The surface this binder covers on its target, a DUF2442 domain-containing protein from Hyphomicrobiales, is mostly helical, a stretch of aliphatic and aromatic side chains interspersed with charged ones. The binder, a 67-residue miniprotein, meets it with two helices and the long loop between them.

Target sequence: MSATDMVDSGTVLPRIAIAEPRGLRFLRVVWSEGSRAGREDVIDLSPALFGYKVYKPLRDDATLFATARLIEDGDVVAWDGDELEMSADLLLALADETMTAAEFRAFLDRHQLTQEAAGVLLGRSRRQIANYTAAGPIPRIVALACYGFEARKRAPQGSPTTSGKGRATIPSI

Starting binder: SKTEAELVFRAAVALAAGGRLPWRRQPLPRKAFLRYLIRFLEQMLRDGEASPALAARIRAFIAEHGD

Co-folded model of the target and the binder:
């Protein structure tokens, strides 16, 4: 018997109150404890589903994915089948991967991009870019494109020594 | 979009070379995240979103880093 819920040194472990499949590979989660307590997230599980072989049955089987349920008093999400479980800790990490509005604004500031220029760069409407700057969350594909833009600006390894003197300029089409 | 496809591919290359995402912490091992990115790249090839030159580079990357 654990006599009490002992949160050692103030660490608060994540716990889930509600887990609902939202189509294939997306899970709606309402957190009851931890750093996201009280929040609702719709989490893209794809990084885990395609990153670990154990989850292969879930990748393209919507019927199986729909069997998602909480076990262990909200510490684990499980699916029908053998060894198909995902801890609240892993789900928290996937939720924490989401680029925030503040981080997106910082990206625009670092690169001197207007919202209109960002829309052209990222293939998104001006309204979409405005939403990202105001509230987020940033879709994962957009976040990756931002990272790729910064990675593209690094000098290629083994390339010429032509380091730019100036800062990035606004691209002219 | 074709610009988006090129940027996502650049992200995959940087992560394979040991780069880290600049926001928050990286919650998954780099190899697992690369497998996820390879899935995106394969879909972009199927959808015709990459120029022939980019598509050739994507296929080489997948062959090098795929299981």
């Amino acid at each position: 018997m654990s006599a009490t819920d002992m949160v050692d040194s103030g660490t608060v472990l994540p716990r889930i109150a509600i887990a609902e499949p939202r189509g294939l590979r997306f899970l709606r989660v309402v957190w009851s404890e931890g750093s996201r307590a009280g929040r609702e997230d719709v989490i893209d599980l794809s990084p885990a589903l395609f990153g670990y072989k154990v989850y292969k049955p879930l990748r393209d089987d919507a019927t199986l994915f729909a069997t998602a349920r909480l076990i262990e008093d909200g510490d684990v999400v499980a699916w029908d089948g053998d060894e198909l479980e995902m801890s609240a800790d892993l789900l928290l990490a996937l939720a924490d991967e989401t680029m925030t509005a503040a981080e997106f604004r910082a990206f625009l500031d670092r690169h001197q991009l207007t919202q209109e220029a960002a829309g052209v760069l990222l293939g998104r409407s001006r309204r979409q870019i405005a939403n990202y700057t105001a509230a987020g969350p940033i879709p994962r594909i957009v976040a990756l494109a931002c990272y790729g833009f910064e990675a593209r600006k690094r000098a290629p390894q083994g390339s010429p020594t032509t380091s730019g003197k100036g800062r990035a300029t606004i691209p002219s089409i | 979009s074709k610009t988006e496809a090129e940027l996502v591919f650049r992200a995959a290359v940087a992560l394979a070379a040991g780069g880290r995402l600049p926001w928050r912490r990286q919650p998954l091992p780099r190899k697992a995240f690369l497998r996820y990115l390879i899935r995106f790249l394969e879909q972009m090839l199927r959808d015709g979103e990459a120029s022939p030159a980019l598509a050739a580079r994507i296929r080489a990357f997948i062959a090098e880093h795929g299981d």

Every structure and binding outcome here is computed, and none has been measured. Each mutant is compared with its parent, the best design up to that point.

## Mutant 1: W23→M and P27→K

In the binder's loop, W23 rests on the target's M99, A143 and Y147, and P27 on its E97. Will the target be bound less tightly after these substitutions?

Prediction: Yes, far less tightly, with no reliable binding pose. Methionine may not replace tryptophan's broad ring, and losing proline may loosen the loop.

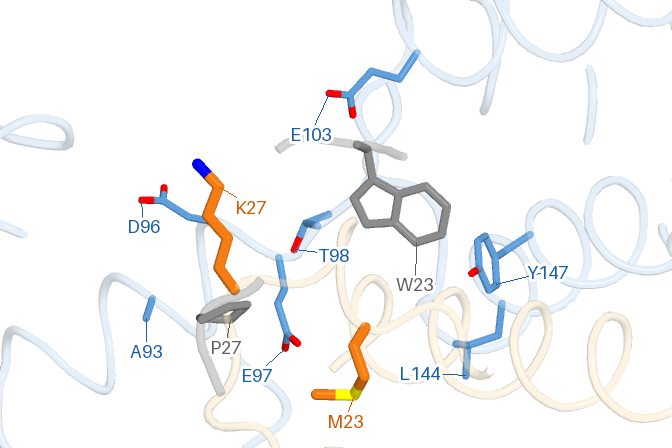
W23→M and P27→K laid onto the parent's pose, with old side chains gray, new ones orange and target residues, including E97 and Y147, blue. Only one of the repeated predictions is pictured each time, with dashes for its possible hydrogen bonds; only those that persist from model to model count as bonds in the text.

## Mutant 2: L7→R and Y36→E

The binder's L7, in helix 1, nestles among the target's L121, A145 and F149. Its Y36, in helix 2, meets the target's S46, P47 and R140. Is this mutant expected to bind better than the parent?

Prediction: No, it is a far poorer binder and finds no convincing placement. A charge in L7's nonpolar niche is a plausible cause, though glutamate at 36 could contribute.

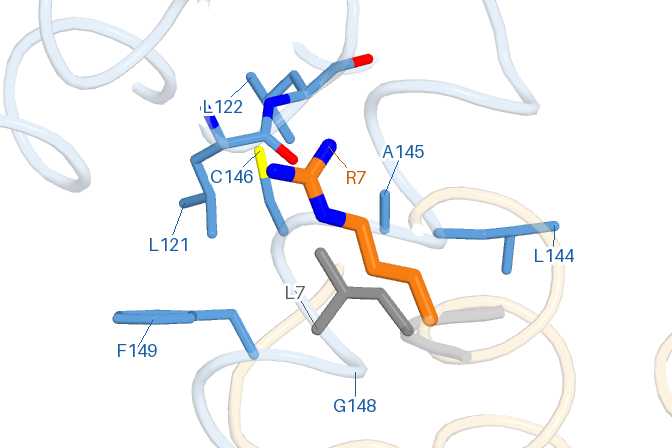
L7→R on the parent's pose, beside the target's L121, A145 and F149.

## Mutant 3: L37→F and R39→M

On binder helix 2, L37 touches the target's L144 and R39 its F50. Does this pair weaken or strengthen the modelled grip?

Prediction: Neither, the grip is essentially unchanged, and the parent stays. Both new residues keep the same partners, while the binder's F33 reaches the target's E97 and M44 reaches its I141. One nonpolar contact seems to stand in for another.

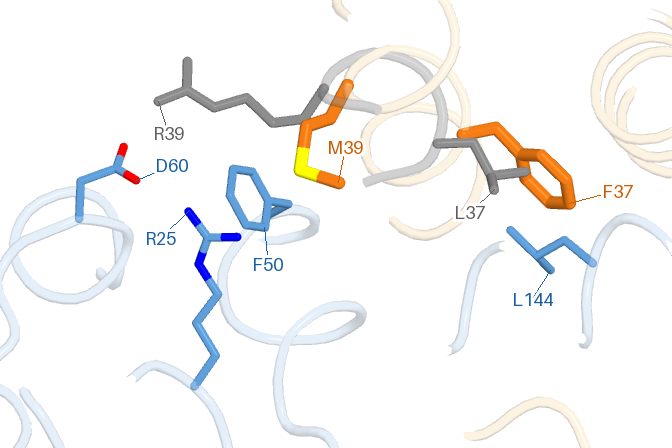
L37→F and R39→M with the target's F50 and L144.

## Mutant 4: Y36→A and F40→E

The binder's Y36 lies against the target's S46, P47 and R140, and F40, a helical turn away, against its I141. Will binding be looser once both rings are replaced?

Prediction: No, far tighter, and this mutant becomes the parent. The binder shifts, setting A36 against the target's P47 and F50, while E40 only grazes target residues such as R140 and I141. The binder's R24 gains a salt bridge and L28 a backbone hydrogen bond to the target's E97, though W23 leaves the target's Y147. Shedding bulk may let the binder seat better, but neither substitution can be credited alone.

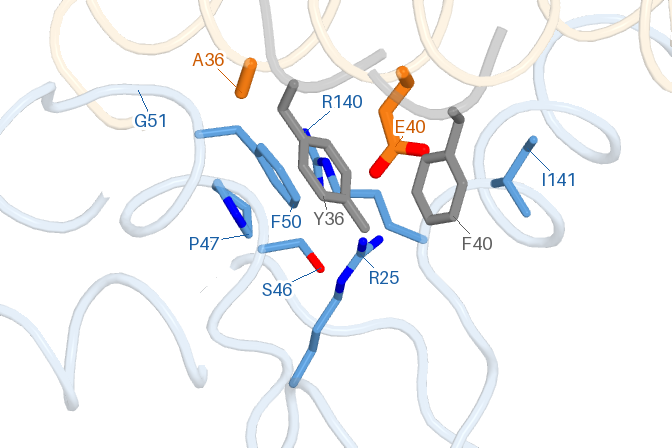
Y36→A and F40→E with the target's P47, F50, R140 and I141.

## Mutant 5: R10→E and R39→M

In binder helix 1, R10 leans on the target's R152 and hydrogen bonds to its S172. The binder's R39 touches the target's F50, close to its R59. Does this version bind better than the parent?

Prediction: Yes, it is the better binder, and both substitutions carry forward. E10 contacts the target's G148 and M39 keeps F50, although the binder's L28 loses its backbone hydrogen bond. Each old arginine sits near a target arginine, so the pair probably relieves charge repulsion.

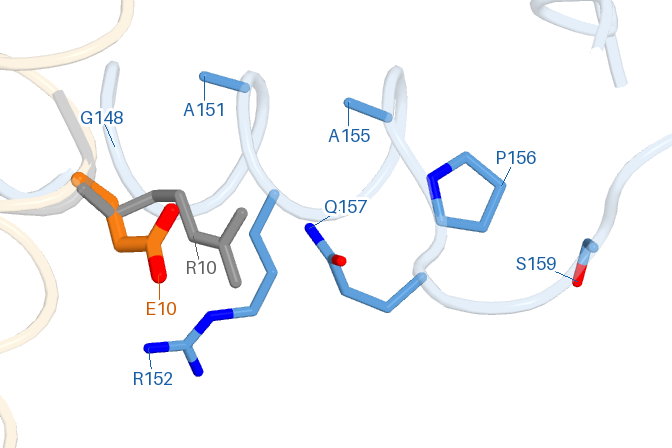
R10→E with the target's G148, A151 and R152.

## Mutant 6: G19→L and R24→Y

In the binder's loop, G19 only brushes the target's Y147, while R24 touches its D96 and forms a salt bridge with its E97. Do these substitutions weaken or strengthen the predicted grip?

Prediction: They strengthen it, giving a new parent. L19 makes a backbone hydrogen bond to the target's Y147 and touches its A151. Y24 hydrogen bonds to the target's E97 and lies against Y147. The binder's W23 also gains a hydrogen bond to the target's E150, while L28 loses touch with its L94 and E97. Together, the new side chains likely help the loop enclose the target's tyrosine.

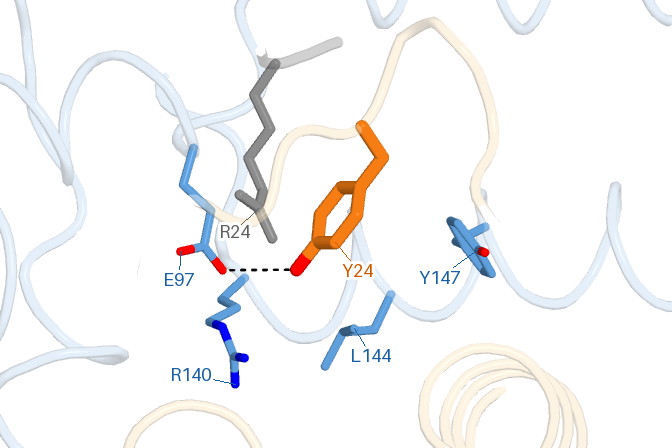
R24→Y near the target's E97 and Y147, with the old binder laid onto the new pose.

## Mutant 7: T3→W and R20→F

The binder's T3, early in helix 1, touches the target's L121, and R20 in the loop skims its Y147 and R154. Will the target be held less tightly with aromatics here?

Prediction: Yes, far less tightly, and no dependable pose emerges. Tryptophan may crowd L121, or phenylalanine may disturb a loop position that probably faces water.

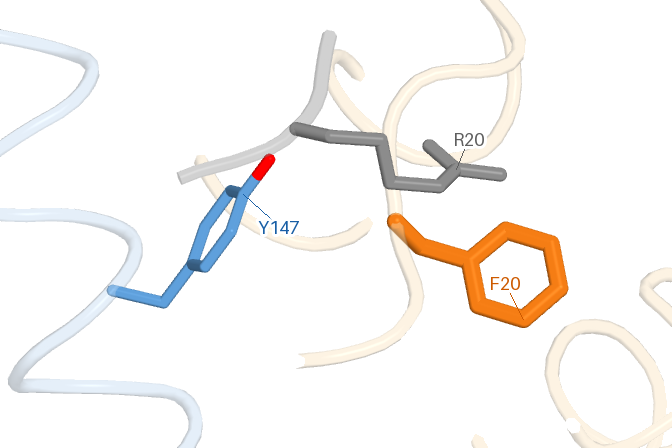
R20→F on the parent's pose, near the target's Y147.

## Mutant 8: L7→V and A32→G

The binder's L7 sits among the target's L121, A145 and F149, while A32 in helix 2 meets its G51 and Y52. Is the trimmed version expected to be the better binder?

Prediction: No, it is much poorer, with no well-defined complex. Valine may fall short of leucine's reach, and both new residues favor helices less than those they replace.

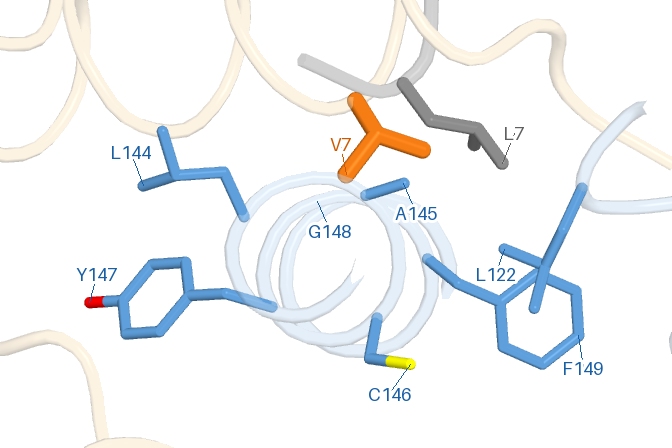
L7→V on the parent's pose, by the target's L122, A145 and F149.

## Mutant 9: L7→R and L19→D

The binder's L7 occupies that same nonpolar niche, and L19 in the loop holds the target's Y147 and A151. Does charging both weaken or strengthen the computed grip?

Prediction: It weakens it greatly, leaving no trustworthy pose. Either charge would probably have to shed water against a largely nonpolar surface, a costly exchange.

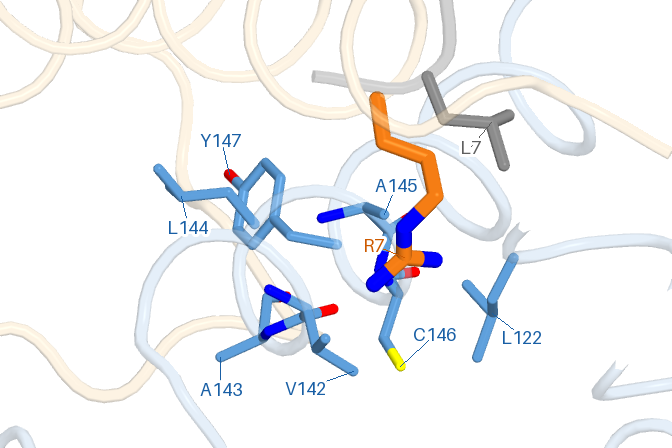
L7→R on the parent's pose, with the target's L122, L144 and A145.

## Mutant 10: Y24→R and L37→K

The binder's loop residue Y24 links the target's E97 and Y147, and L37 in helix 2 touches its L144. Will these positive charges leave the target less tightly bound?

Prediction: Yes, by a wide margin, and the placement becomes uncertain. Earlier parents dock with arginine at 24, so lysine beside the hydrophobic L144 is the likelier cause, though it is not tested alone.

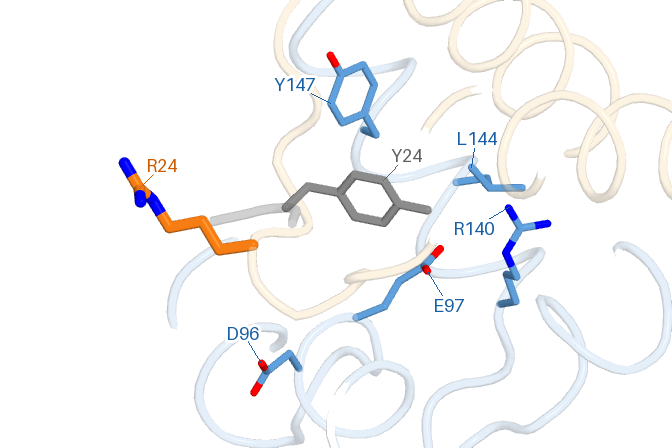
Y24→R on the parent's pose, near the target's E97 and Y147.

## Mutant 11: F9→H and A17→R

Neither F9 nor A17, both in binder helix 1, keeps a steady contact with the target. Does this mutant bind better than its parent?

Prediction: No, far worse, with no reliable pose. The contacts do not explain this, though an effect on the binder's own fold is possible.

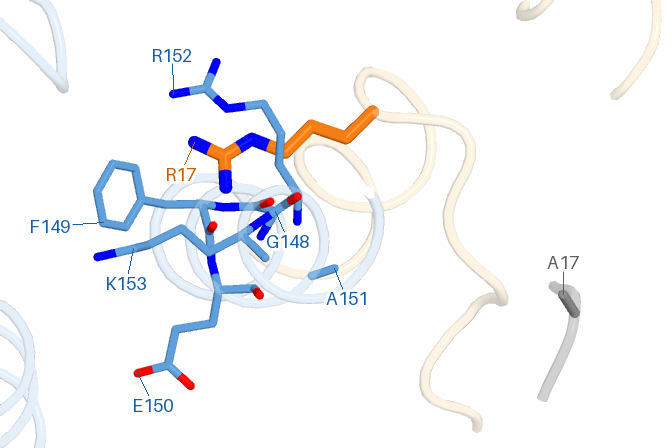
A17→R on the parent's pose, with the target's E150, A151 and R152.

## Mutant 12: L7→E and M44→L

The binder's L7 contacts the target's L121, A145 and F149, and M44 in helix 2 contacts its I141. Is the modelled grip weaker or stronger after these substitutions?

Prediction: Much weaker, and the binder has no settled position. Burying glutamate among nonpolar groups looks costlier than exchanging methionine for leucine, but the effects are not separated.

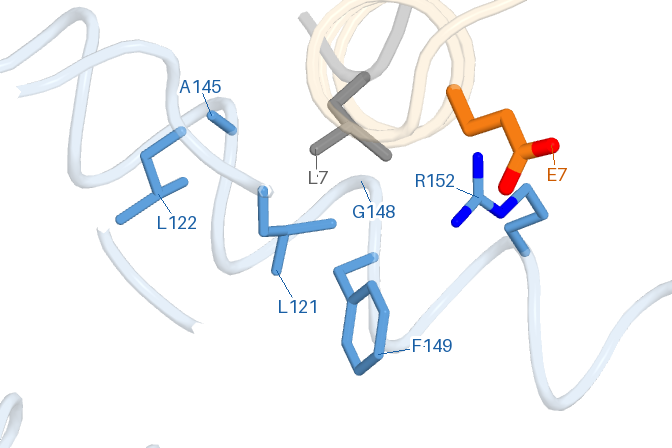
L7→E on the parent's pose, among the target's L121, A145 and F149.

## Mutant 13: V8→W and L37→V

From binder helices 1 and 2, V8 and L37 converge on the target's L144, with V8 also touching its A145. Will the target be bound less tightly when one grows and the other shrinks?

Prediction: Yes, far less tightly, without a credible docked arrangement. Tryptophan may not fit this close packing, and valine may leave a gap.

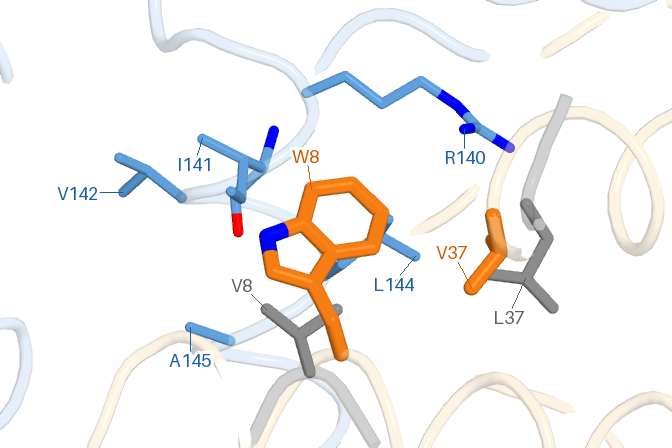
V8→W and L37→V on the parent's pose, by the target's I141, L144 and A145.

## Mutant 14: P27→Y and A32→Y

The binder's loop residue P27 rests on the target's A93 and E97, and A32 in helix 2 on its G51 and Y52. Are tyrosines here expected to make a better binder?

Prediction: No, a far poorer one. The tyrosines keep those partners, with Y27 making a backbone hydrogen bond to E97. However, the binder's Y24 loses its hydrogen bond to E97, and A36 leaves the target's P47. The rings may displace their neighbors, but with other contacts gained, the size of the drop is hard to explain.

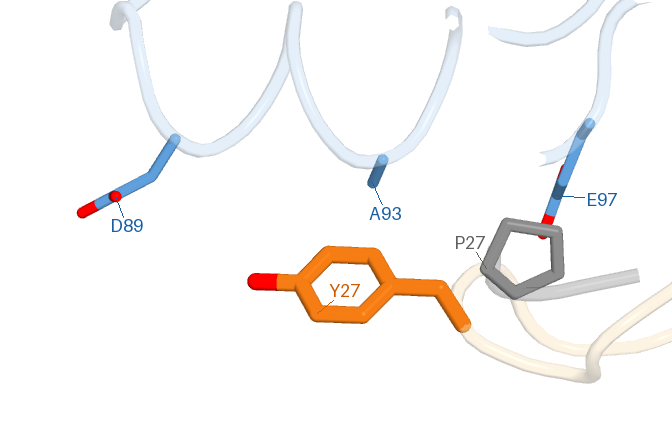
P27→Y with the target's D89, A93 and E97.

## Mutant 15: A14→Q and L28→F

In binder helix 1, A14 hardly reaches the target's Y147 and A151, while L28 in the loop sits on its P47. Do larger residues weaken or strengthen the predicted grip?

Prediction: They weaken it sharply, and no clear pose remains. One or both sites may lack room for the extra bulk.

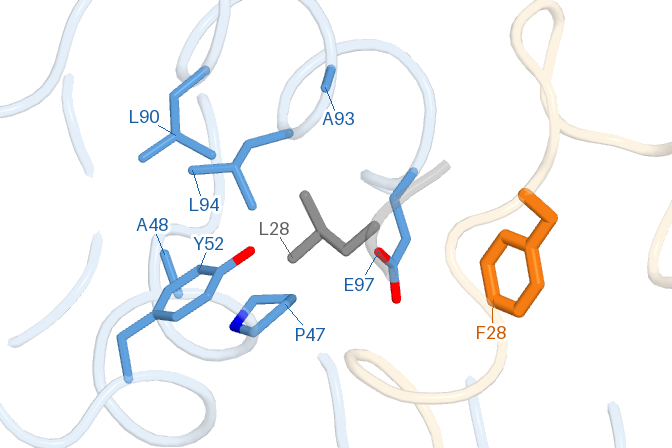
L28→F on the parent's pose, near the target's P47, Y52 and L94.

## Mutant 16: L15→I and R25→L

L15 in binder helix 1 touches the target's Y147. The binder's R25, in the loop, hydrogen bonds to the backbone of the target's D96 and forms a salt bridge with its E103. Will binding be looser after these substitutions?

Prediction: Yes, much looser. I15 still touches Y147, but L25 has no lasting contact. Despite some gains elsewhere, the binder's L19, L21 and W23 lose the target's A151, R154 and M99, respectively. R25 may anchor the loop, although isoleucine's branching could also matter.

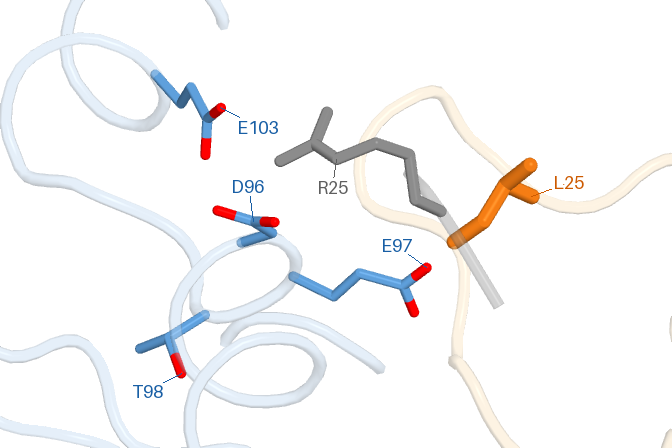
R25→L with the target's D96, E97 and E103.

## What this target wants

The best design is mutant 6, predicted to bind far better than the start. It carries R10→E, G19→L, R24→Y, Y36→A, R39→M and F40→E.

Final binder: SKTEAELVFEAAVALAAGLRLPWYRQPLPRKAFLRALIMELEQMLRDGEASPALAARIRAFIAEHGD

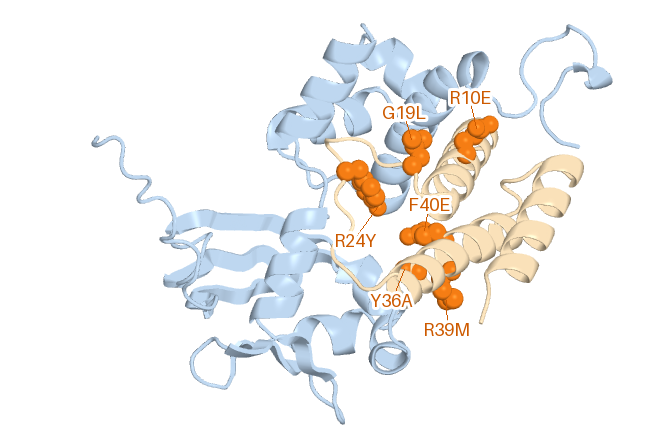
The final complex, with the target pale blue, the binder pale orange and side chains that differ from the start as orange spheres.

Because the substitutions come in pairs, lessons about single positions are inferences. The predictions favor a closely fitted nonpolar core: leucine at binder position 7 against the target's L121, A145 and F149, with valine at 8 and leucine, or perhaps phenylalanine, at 37 against its L144.

In the binder's loop, they favor L19, L21, W23 and Y24 around the target's Y147, along with polar links from W23, Y24 and R25 to the target's E150, E97 and E103. On the binder's helices, they favor alanine at 32, alanine at 36 paired with glutamate at 40, and glutamate at 10 with methionine at 39 in place of arginines near the target's own.

They argue against charge at binder positions 7, 19 or 37, added bulk at 3, 8, 14, 28 or 32, and giving up W23, R25 or P27. Even the binder's F9 and A17, which lack steady target contacts, should not be assumed free to change.